# Reshaping a minibinder against malonate decarboxylase acyl carrier protein

Target sequence: MEDLSFRHPVRARADGARRSAIVGIVASGNLEVLVERVLPDAECAIDIKTAAVGFGEVWRAVIGDFVERYSPGGLKFSINDGGARPDTVSLRLAQAVRSIAENGQ

Starting binder sequence: GPFDLAALVRDLRRLVREIFDGLDVDEAIEKSNAIYRKYFPDGEYARSPELWMAFYTVFRRELRAR

Predicted complex (target, then binder):
């Protein structure tokens, strides 16, 4: 079990009016993502609890790419990881962004 | 070995193409799991950050090529 945290500046508030969304499930090779609109518009945060130890550089790369691609301003992501691979992590994070935006007002 | 690696990379590239063509996220995750089970049936992959980074680099490169 390992805890990781990433904080990134971003340009703008992420779309949508939803305050929170949850996607995925904690299981082998999978992850659960809670996304909450609780930060100032110009920043985002990603907190990770992972079953895998020693994968910090992989997480850094995946999260960096995610933030660059989606610019999730104002959003905090809380990840519970059951040993998901990087491609699965990327897909779930994209899904979380879409989910918090889906009921756009 | 190197042969197995090339086949794995081909499978990952095909998966990325399917994702861009609209494959559902849950289906994409199941396909990804199946690819890794095919090449690492004893779970060896889960203990190697180097393998995870290498394969993520393939996935990332394909993702950015669009």
């Amino acid at each position: 079990m390992e805890d990781l945290s990433f904080r990134h500046p971003v340009r703008a508030r992420a779309d949508g009016a939803r305050r929170s969304a949850i996607v995925g499930i904690v299981a082998s090779g999978n992850l659960e993502v809670l996304v909450e609109r609780v930060l100032p518009d110009a920043e985002c945060a990603i907190d990770i609890k992972t079953a895998a130890v020693g994968f910090g550089e992989v997480w850094r790369a995946v999260i960096g790419d995610f933030v660059e691609r989606y610019s999730p301003g104002g959003l905090k992501f809380s990840i519970n990881d059951g040993g998901a691979r990087p491609d699965t992590v990327s897909l779930r994070l994209a899904q979380a962004v879409r989910s918090i935006a889906e009921n756009g007002q | 070995g190197p042969f197995d690696l090339a086949a794995l990379v081909r499978d990952l590239r095909r998966l990325v193409r399917e994702i861009f063509d609209g494959l559902d996220v849950d289906e994409a995750i199941e396909k990804s799991n199946a690819i890794y089970r095919k090449y690492f049936p004893d779970g060896e992959y889960a203990r190697s950050p180097e393998l995870w980074m290498a394969f993520y680099t393939v996935f990332r490169r394909e993702l950015r090529a669009r």

The target is the malonate decarboxylase acyl carrier protein of *Bradyrhizobium diazoefficiens*, and the 66-residue binder meets it mainly through helices 2 and 3. The site spans two target helices, one bearing Val58, Ala61 and the acidic Asp65 and Glu68, the other Pro86, Asp87, Leu91 and Arg92. Target loops add Phe55 and Arg85.

All structures and outcomes here are computed, and none has been measured. Each round mutates the running best and is compared with it.

## Round 1: S32Y

Ser32, on binder helix 2, hydrogen-bonds to target Arg85 and Asp87. With tyrosine there, the design is predicted to bind more tightly and becomes the running best. The ring gives up those bonds to lie against target Asp87 and Leu91, so nonpolar coverage probably matters more here than the serine's polar links.

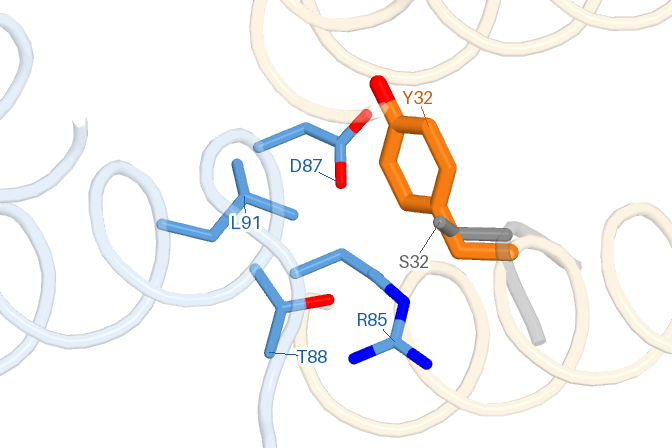
S32Y beside target Arg85, Asp87 and Leu91, with the old side chain gray, the new one orange and target residues blue. Throughout, dashed lines are the polar contacts of just the one model drawn; the description keeps to bonds found in a majority of the models.

## Round 2: I29Q

Binder Ile29, a turn earlier, rests against target Thr88 and Arg92. Glutamine is predicted to impair binding and is dropped. It turns to hydrogen-bond with the backbone of target Gly29, apparently a poor exchange for the isoleucine's packing.

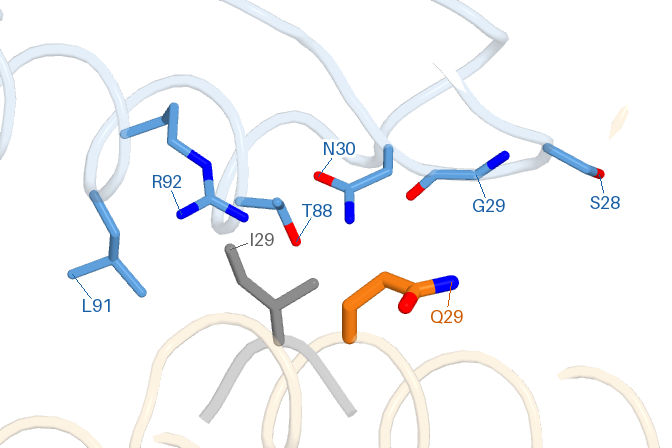
I29Q with target Gly29, Thr88 and Arg92.

## Round 3: D26E and A46E

On binder helix 2, Asp26 forms a salt bridge with target Arg92, while Ala46 in the following loop only grazes target Phe55 and Arg85. The two glutamates are predicted to improve binding, and both are kept. Glu26 preserves the bridge and Glu46 remains peripheral in this model, so the contacts leave the gain unexplained.

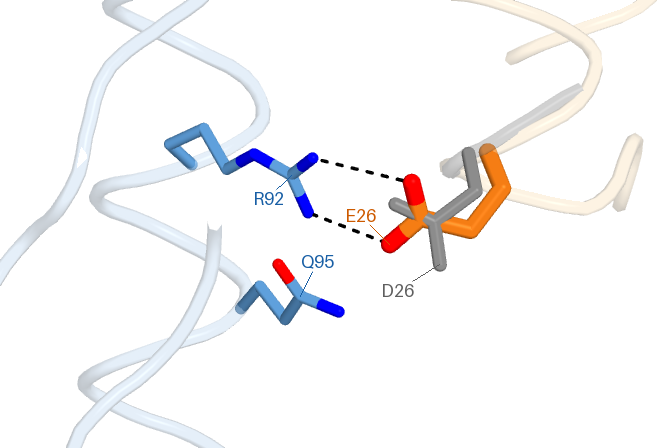
D26E near target Arg92 and Gln95.

## Round 4: Y45F and W52L

Tyr45 in the binder loop leans on target Arg85, and Trp52 on helix 3 covers target Phe55, Val58, Ala84 and Pro86. This variant is predicted to bind far more weakly and is discarded. Phe45 still meets target Arg85, but Leu52 reaches only target Phe55. Losing the broad indole is the likelier cause, though the mutations are not separated.

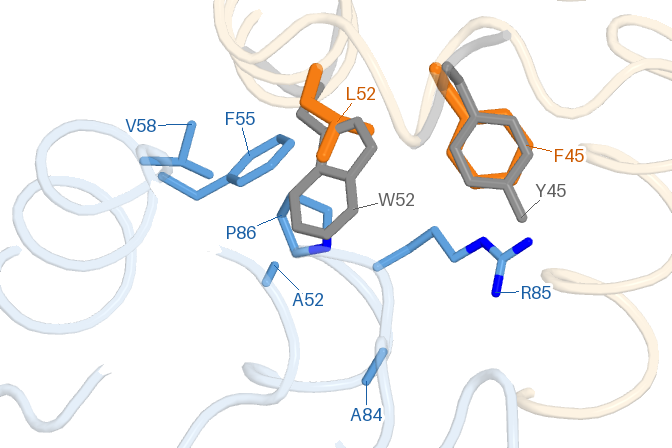
W52L and Y45F among target Phe55, Val58, Arg85 and Pro86.

## Round 5: V25T, Y36F and L51G

On binder helix 2, Val25 skims target Leu91, Arg92, Gln95 and Arg98, and Tyr36 lies against target Arg85. Leu51 on helix 3 has no lasting target contact. Together the mutations are predicted to improve binding slightly, and all three carry forward.

Thr25 meets target Gln95 and hydrogen-bonds to Arg98, Phe36 stays on target Arg85, and Gly51 remains off the interface. The threonine hydroxyl may help, but its share is unknown.

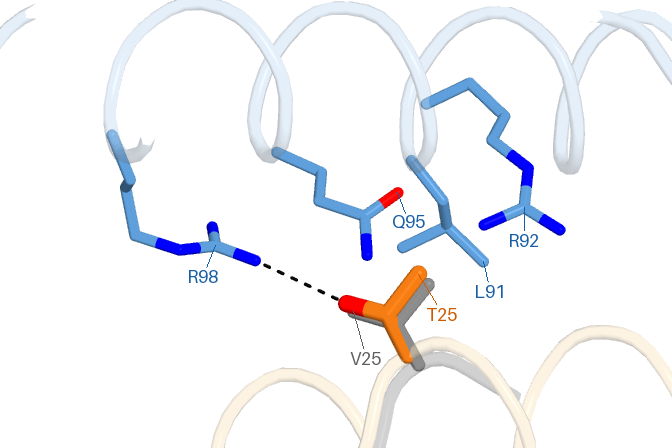
V25T beside target Gln95 and Arg98.

## Round 6: E46A and M53L

In the running best, binder Glu46 now forms a salt bridge with target Arg85, and Met53 on helix 3 lies across target Val58 and Ala61. Predicted binding is much weaker with this pair, so neither stays. Ala46 loses touch with the target, and Leu53 scarcely reaches the methionine's partners. The missing charge, the shorter side chain or both could be responsible.

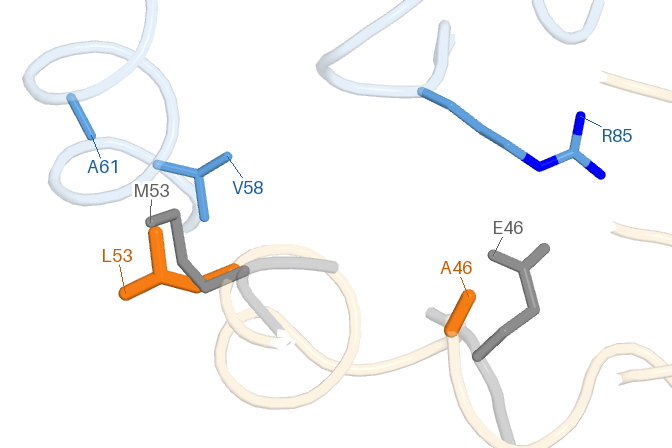
M53L and E46A with target Val58, Ala61 and Arg85.

## Round 7: W52S and R60K

Binder Trp52 spreads over target Phe55 and the stretch from Gly83 to Pro86. Further along helix 3, Arg60 both touches and ion-pairs with target Asp65. The mutations are predicted to impair binding severely and are set aside.

Lys60 keeps the salt bridge and Ser52 contacts target Phe55, Val58 and Pro86, but the binder shifts, losing its hydrogen bond to target Arg98. Perhaps serine is too small to seat the helix, although the lysine may contribute.

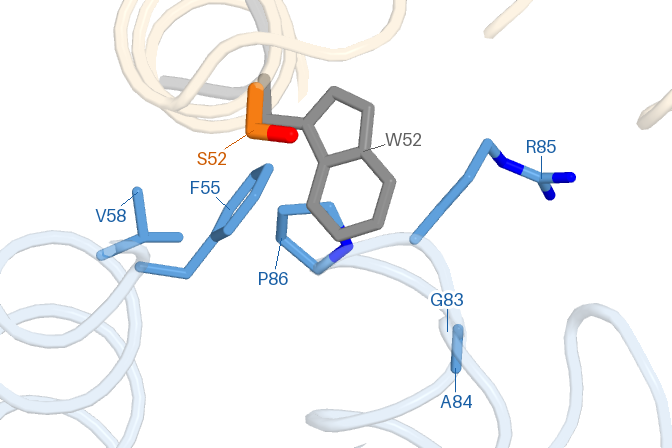
W52S facing target Phe55, Val58 and Gly83 through Pro86.

## Round 8: Y56V

Tyr56, in the middle of binder helix 3, sits against target Val62, Pro86 and Asp87 and hydrogen-bonds to Asp65. The valine variant is predicted to bind far more weakly, so tyrosine stays. Val56 touches target Ala61, Val62 and Pro86 but neither aspartate. The position seems to need a long side chain that spans both target helices and ends in a polar group.

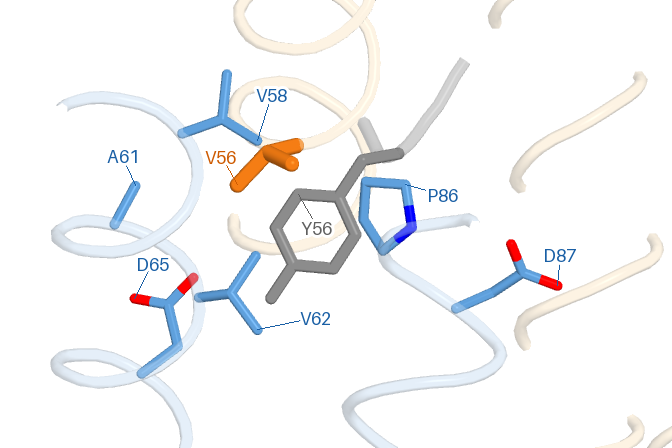
Y56V among target Val62, Asp65, Pro86 and Asp87.

## Round 9: I19N

From binder helix 1, Ile19 reaches target Leu91. Asparagine is predicted to impair binding and is not kept. It finds no stable partner on the target, probably because a short, polar amide offers little to a leucine.

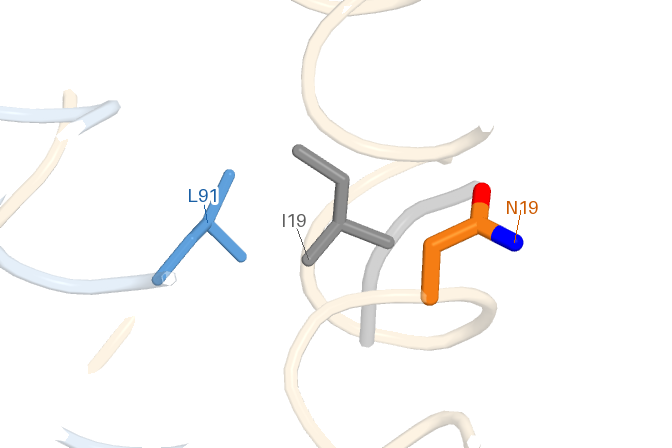
I19N next to target Leu91.

## Round 10: E46W, Y56M and R66E

Binder Glu46 pairs with target Arg85, Tyr56 spans the two target helices, and the binder's terminal Arg66 just brushes target Arg69. The triple mutant is predicted to bind much more weakly and is discarded.

The binder moves, with Trp46 covering target Phe55 and Gly83 through Pro86, while Met56 and Glu66 make no lasting contact. Losing the tyrosine is a plausible cause given round 8, but any of the three could contribute.

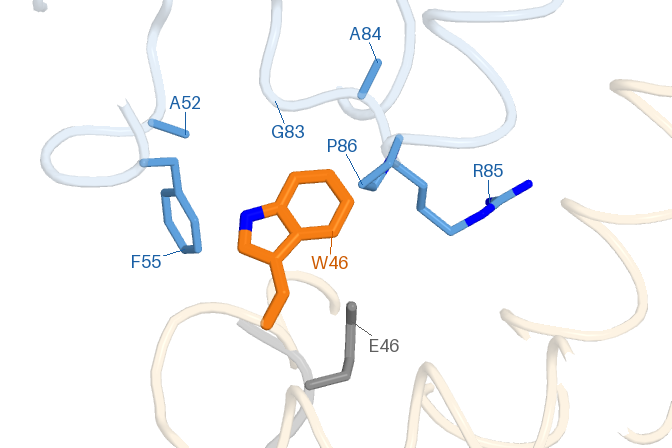
E46W with target Phe55 and Gly83 through Pro86.

## Round 11: M53I

Binder Met53, which covers target Val58 and Ala61, now changes alone. Isoleucine is predicted to impair binding greatly, and methionine remains. Of those two partners, Ile53 retains only Val58. Since leucine also fell short of this patch, the reach of a flexible, unbranched chain probably matters.

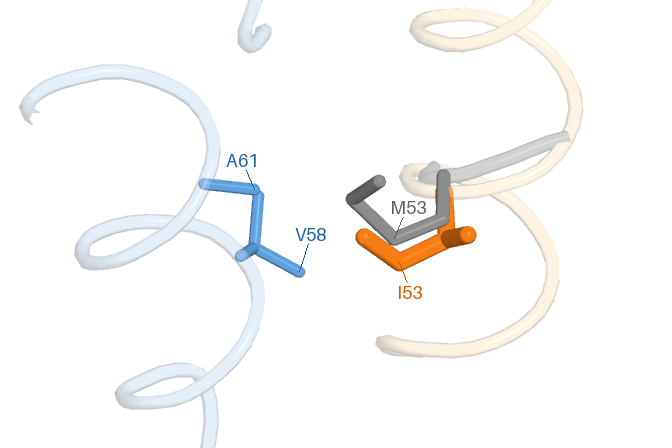
M53I opposite target Val58 and Ala61.

## Round 12: F20Y

Phe20 on binder helix 1 has no persistent contact with the target. With one added hydroxyl, the design is predicted to bind far more weakly and is dropped. Tyr20 is also off the interface, so direct contacts cannot explain this. Binder Phe59 loses target Ser90 and Leu91, which may mean that packing within the binder is disturbed.

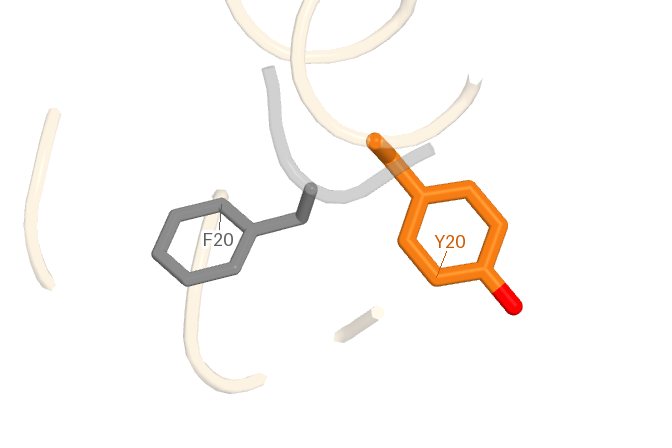
F20Y, with no target residue near enough to be drawn.

## Round 13: Y32L

Binder Tyr32 lies against target Asp87 and Leu91 and by now also hydrogen-bonds to that aspartate. Leucine is predicted to improve binding and joins the running best. It keeps both packing partners, and its backbone hydrogen-bonds to target Arg85. The order of serine, tyrosine and leucine suggests that a compact hydrophobic fit counts for more than a hydroxyl.

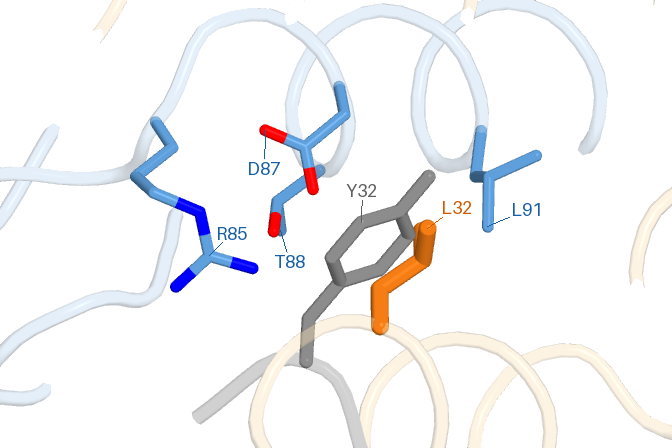
Y32L beside target Arg85, Asp87 and Leu91.

## Round 14: W52H and L63I

Binder Trp52 covers target Phe55 and Gly83 through Pro86, while Leu63, late in helix 3, makes a backbone hydrogen bond to target Arg69. The result is predicted to bind slightly more tightly, and both mutations are retained.

His52 holds on to target Phe55, Arg85 and Pro86, and Ile63 rests against target Arg69. A smaller aromatic ring apparently suffices at binder position 52, though the gain could come from either mutation.

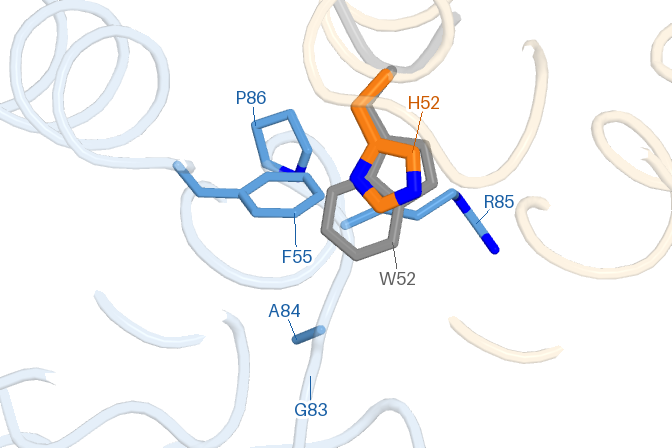
W52H against target Phe55, Arg85 and Pro86.

## Round 15: T25A and H52E

Binder Thr25 touches target Gln95 and hydrogen-bonds to Arg98, and His52 sits on target Phe55, Arg85 and Pro86. Replacing both is predicted to impair binding, so the running best stands. Ala25 keeps target Gln95 but cannot make the hydrogen bond, and Glu52 keeps target Arg85 and Pro86 but leaves Phe55. Either loss could account for the decline.

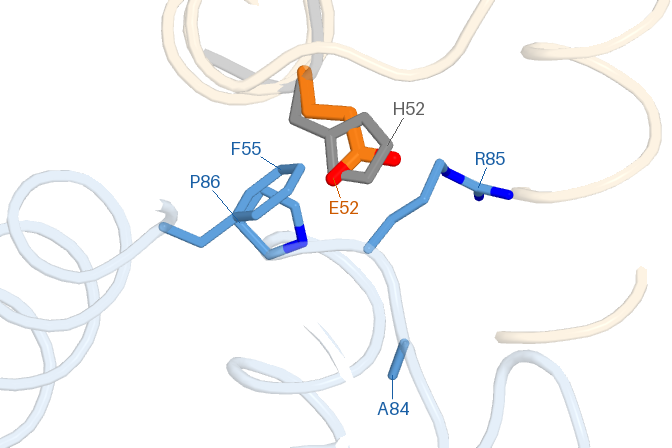
H52E near target Phe55, Arg85 and Pro86.

## Round 16: E26D and N33S

On binder helix 2, Glu26 pairs with target Arg92 and Asn33 hydrogen-bonds to target Arg85. Shortening both leaves predicted binding about the same, and the pair is not adopted. Asp26 and Ser33 make the same links, perhaps because the flexible arginines adjust to shorter partners.

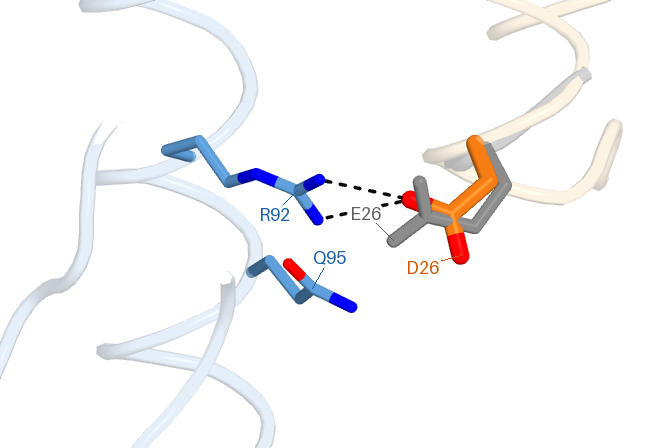
E26D with target Arg92 and Gln95.

## Round 17: T25V and N33S

Binder Thr25 and Asn33 hydrogen-bond to target Arg98 and Arg85, respectively. This variant is predicted to bind more weakly and is left behind. Ser33 keeps its bond, whereas Val25 touches target Leu91 and Gln95 with no hydroxyl for Arg98. Serine seemed tolerated in round 16, so suspicion falls on the valine, although neither round tests a mutation alone.

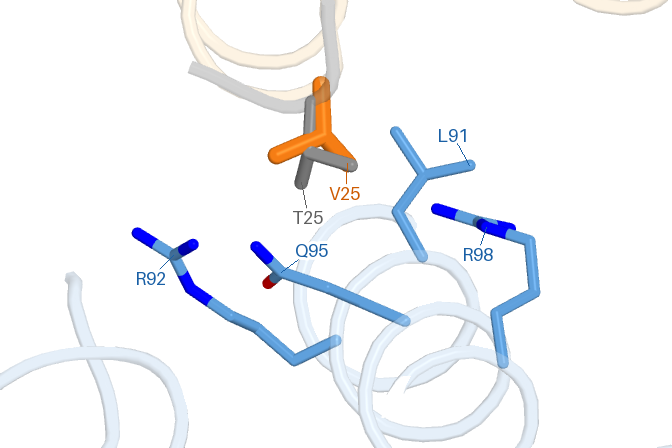
T25V among target Leu91, Gln95 and Arg98.

## Round 18: I19M, P49F and H52R

Binder Ile19 touches target Leu91, Pro49 at the start of helix 3 meets target Phe55, and His52 covers target Phe55, Arg85 and Pro86. The combination is predicted to impair binding and is not carried forward.

Met19 keeps its partner, Phe49 adds target Val58, and Arg52 trades target Arg85 for hydrogen bonds to the backbone of Gly83 and Ala84. However, binder Met53, Tyr56 and Phe59 lose target Ala61, Asp87 and Leu91, respectively. Extra bulk at one end of helix 3 may loosen its middle.

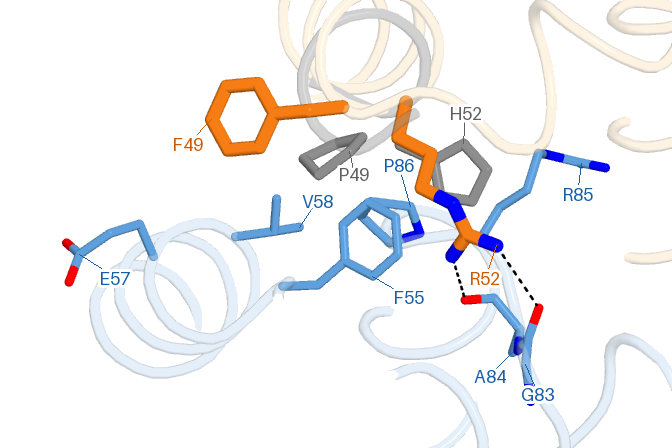
H52R and P49F with target Phe55, Val58, Gly83 and Ala84.

## The final design

The overall best comes from round 14: GPFDLAALVRDLRRLVREIFDGLDTEEAIEKLNAIFRKYFPDGEYERSPEGHMAFYTVFRREIRAR

It carries V25T, D26E, S32L, Y36F, A46E, L51G, W52H and L63I. It is predicted to bind far more tightly than the starting design, and its interface is modelled with confidence.

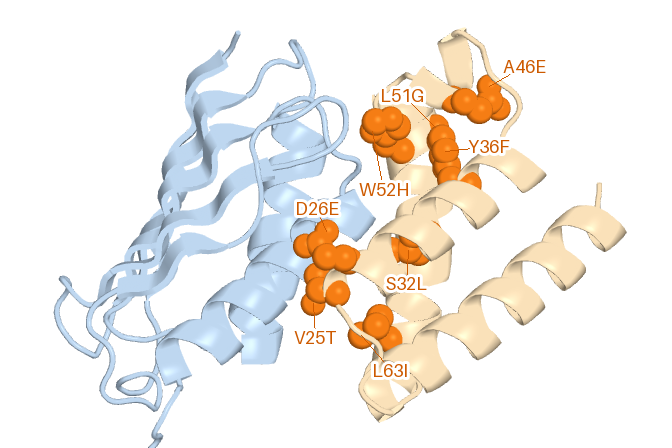
The final complex, with the target pale blue, the binder pale orange and side chains that differ from the start as orange spheres.

## What this target wants from a binder

The predictions favor an interface centered on binder helix 3. Tyr56 spans the target helices and hydrogen-bonds to target Asp65, and unbranched Met53 covers target Val58 and Ala61. Binder position 52 appears to suit an aromatic ring against target Phe55 and Pro86, though it never changes alone. Binder Phe59 covers target Asp87 and Leu91, and binder Arg60 and Arg64 pair with the target's acidic Asp65 and Glu68 patch, but their individual importance is untested.

Along the target helix bearing Leu91, the models prefer aliphatic side chains at binder positions 19, 29 and 32. Around them go polar partners for the target's arginines: probably a hydroxyl at binder position 25 for Arg98, either acid at 26 for Arg92, and a small hydrogen-bonding residue at 33 for Arg85.

The predictions argue against polar amides at binder positions 19 and 29, branching at 53, a small side chain at 56, and a hydroxyl on binder Phe20, even though it lies off the interface. They also discourage giving up established packing for new hydrogen bonds.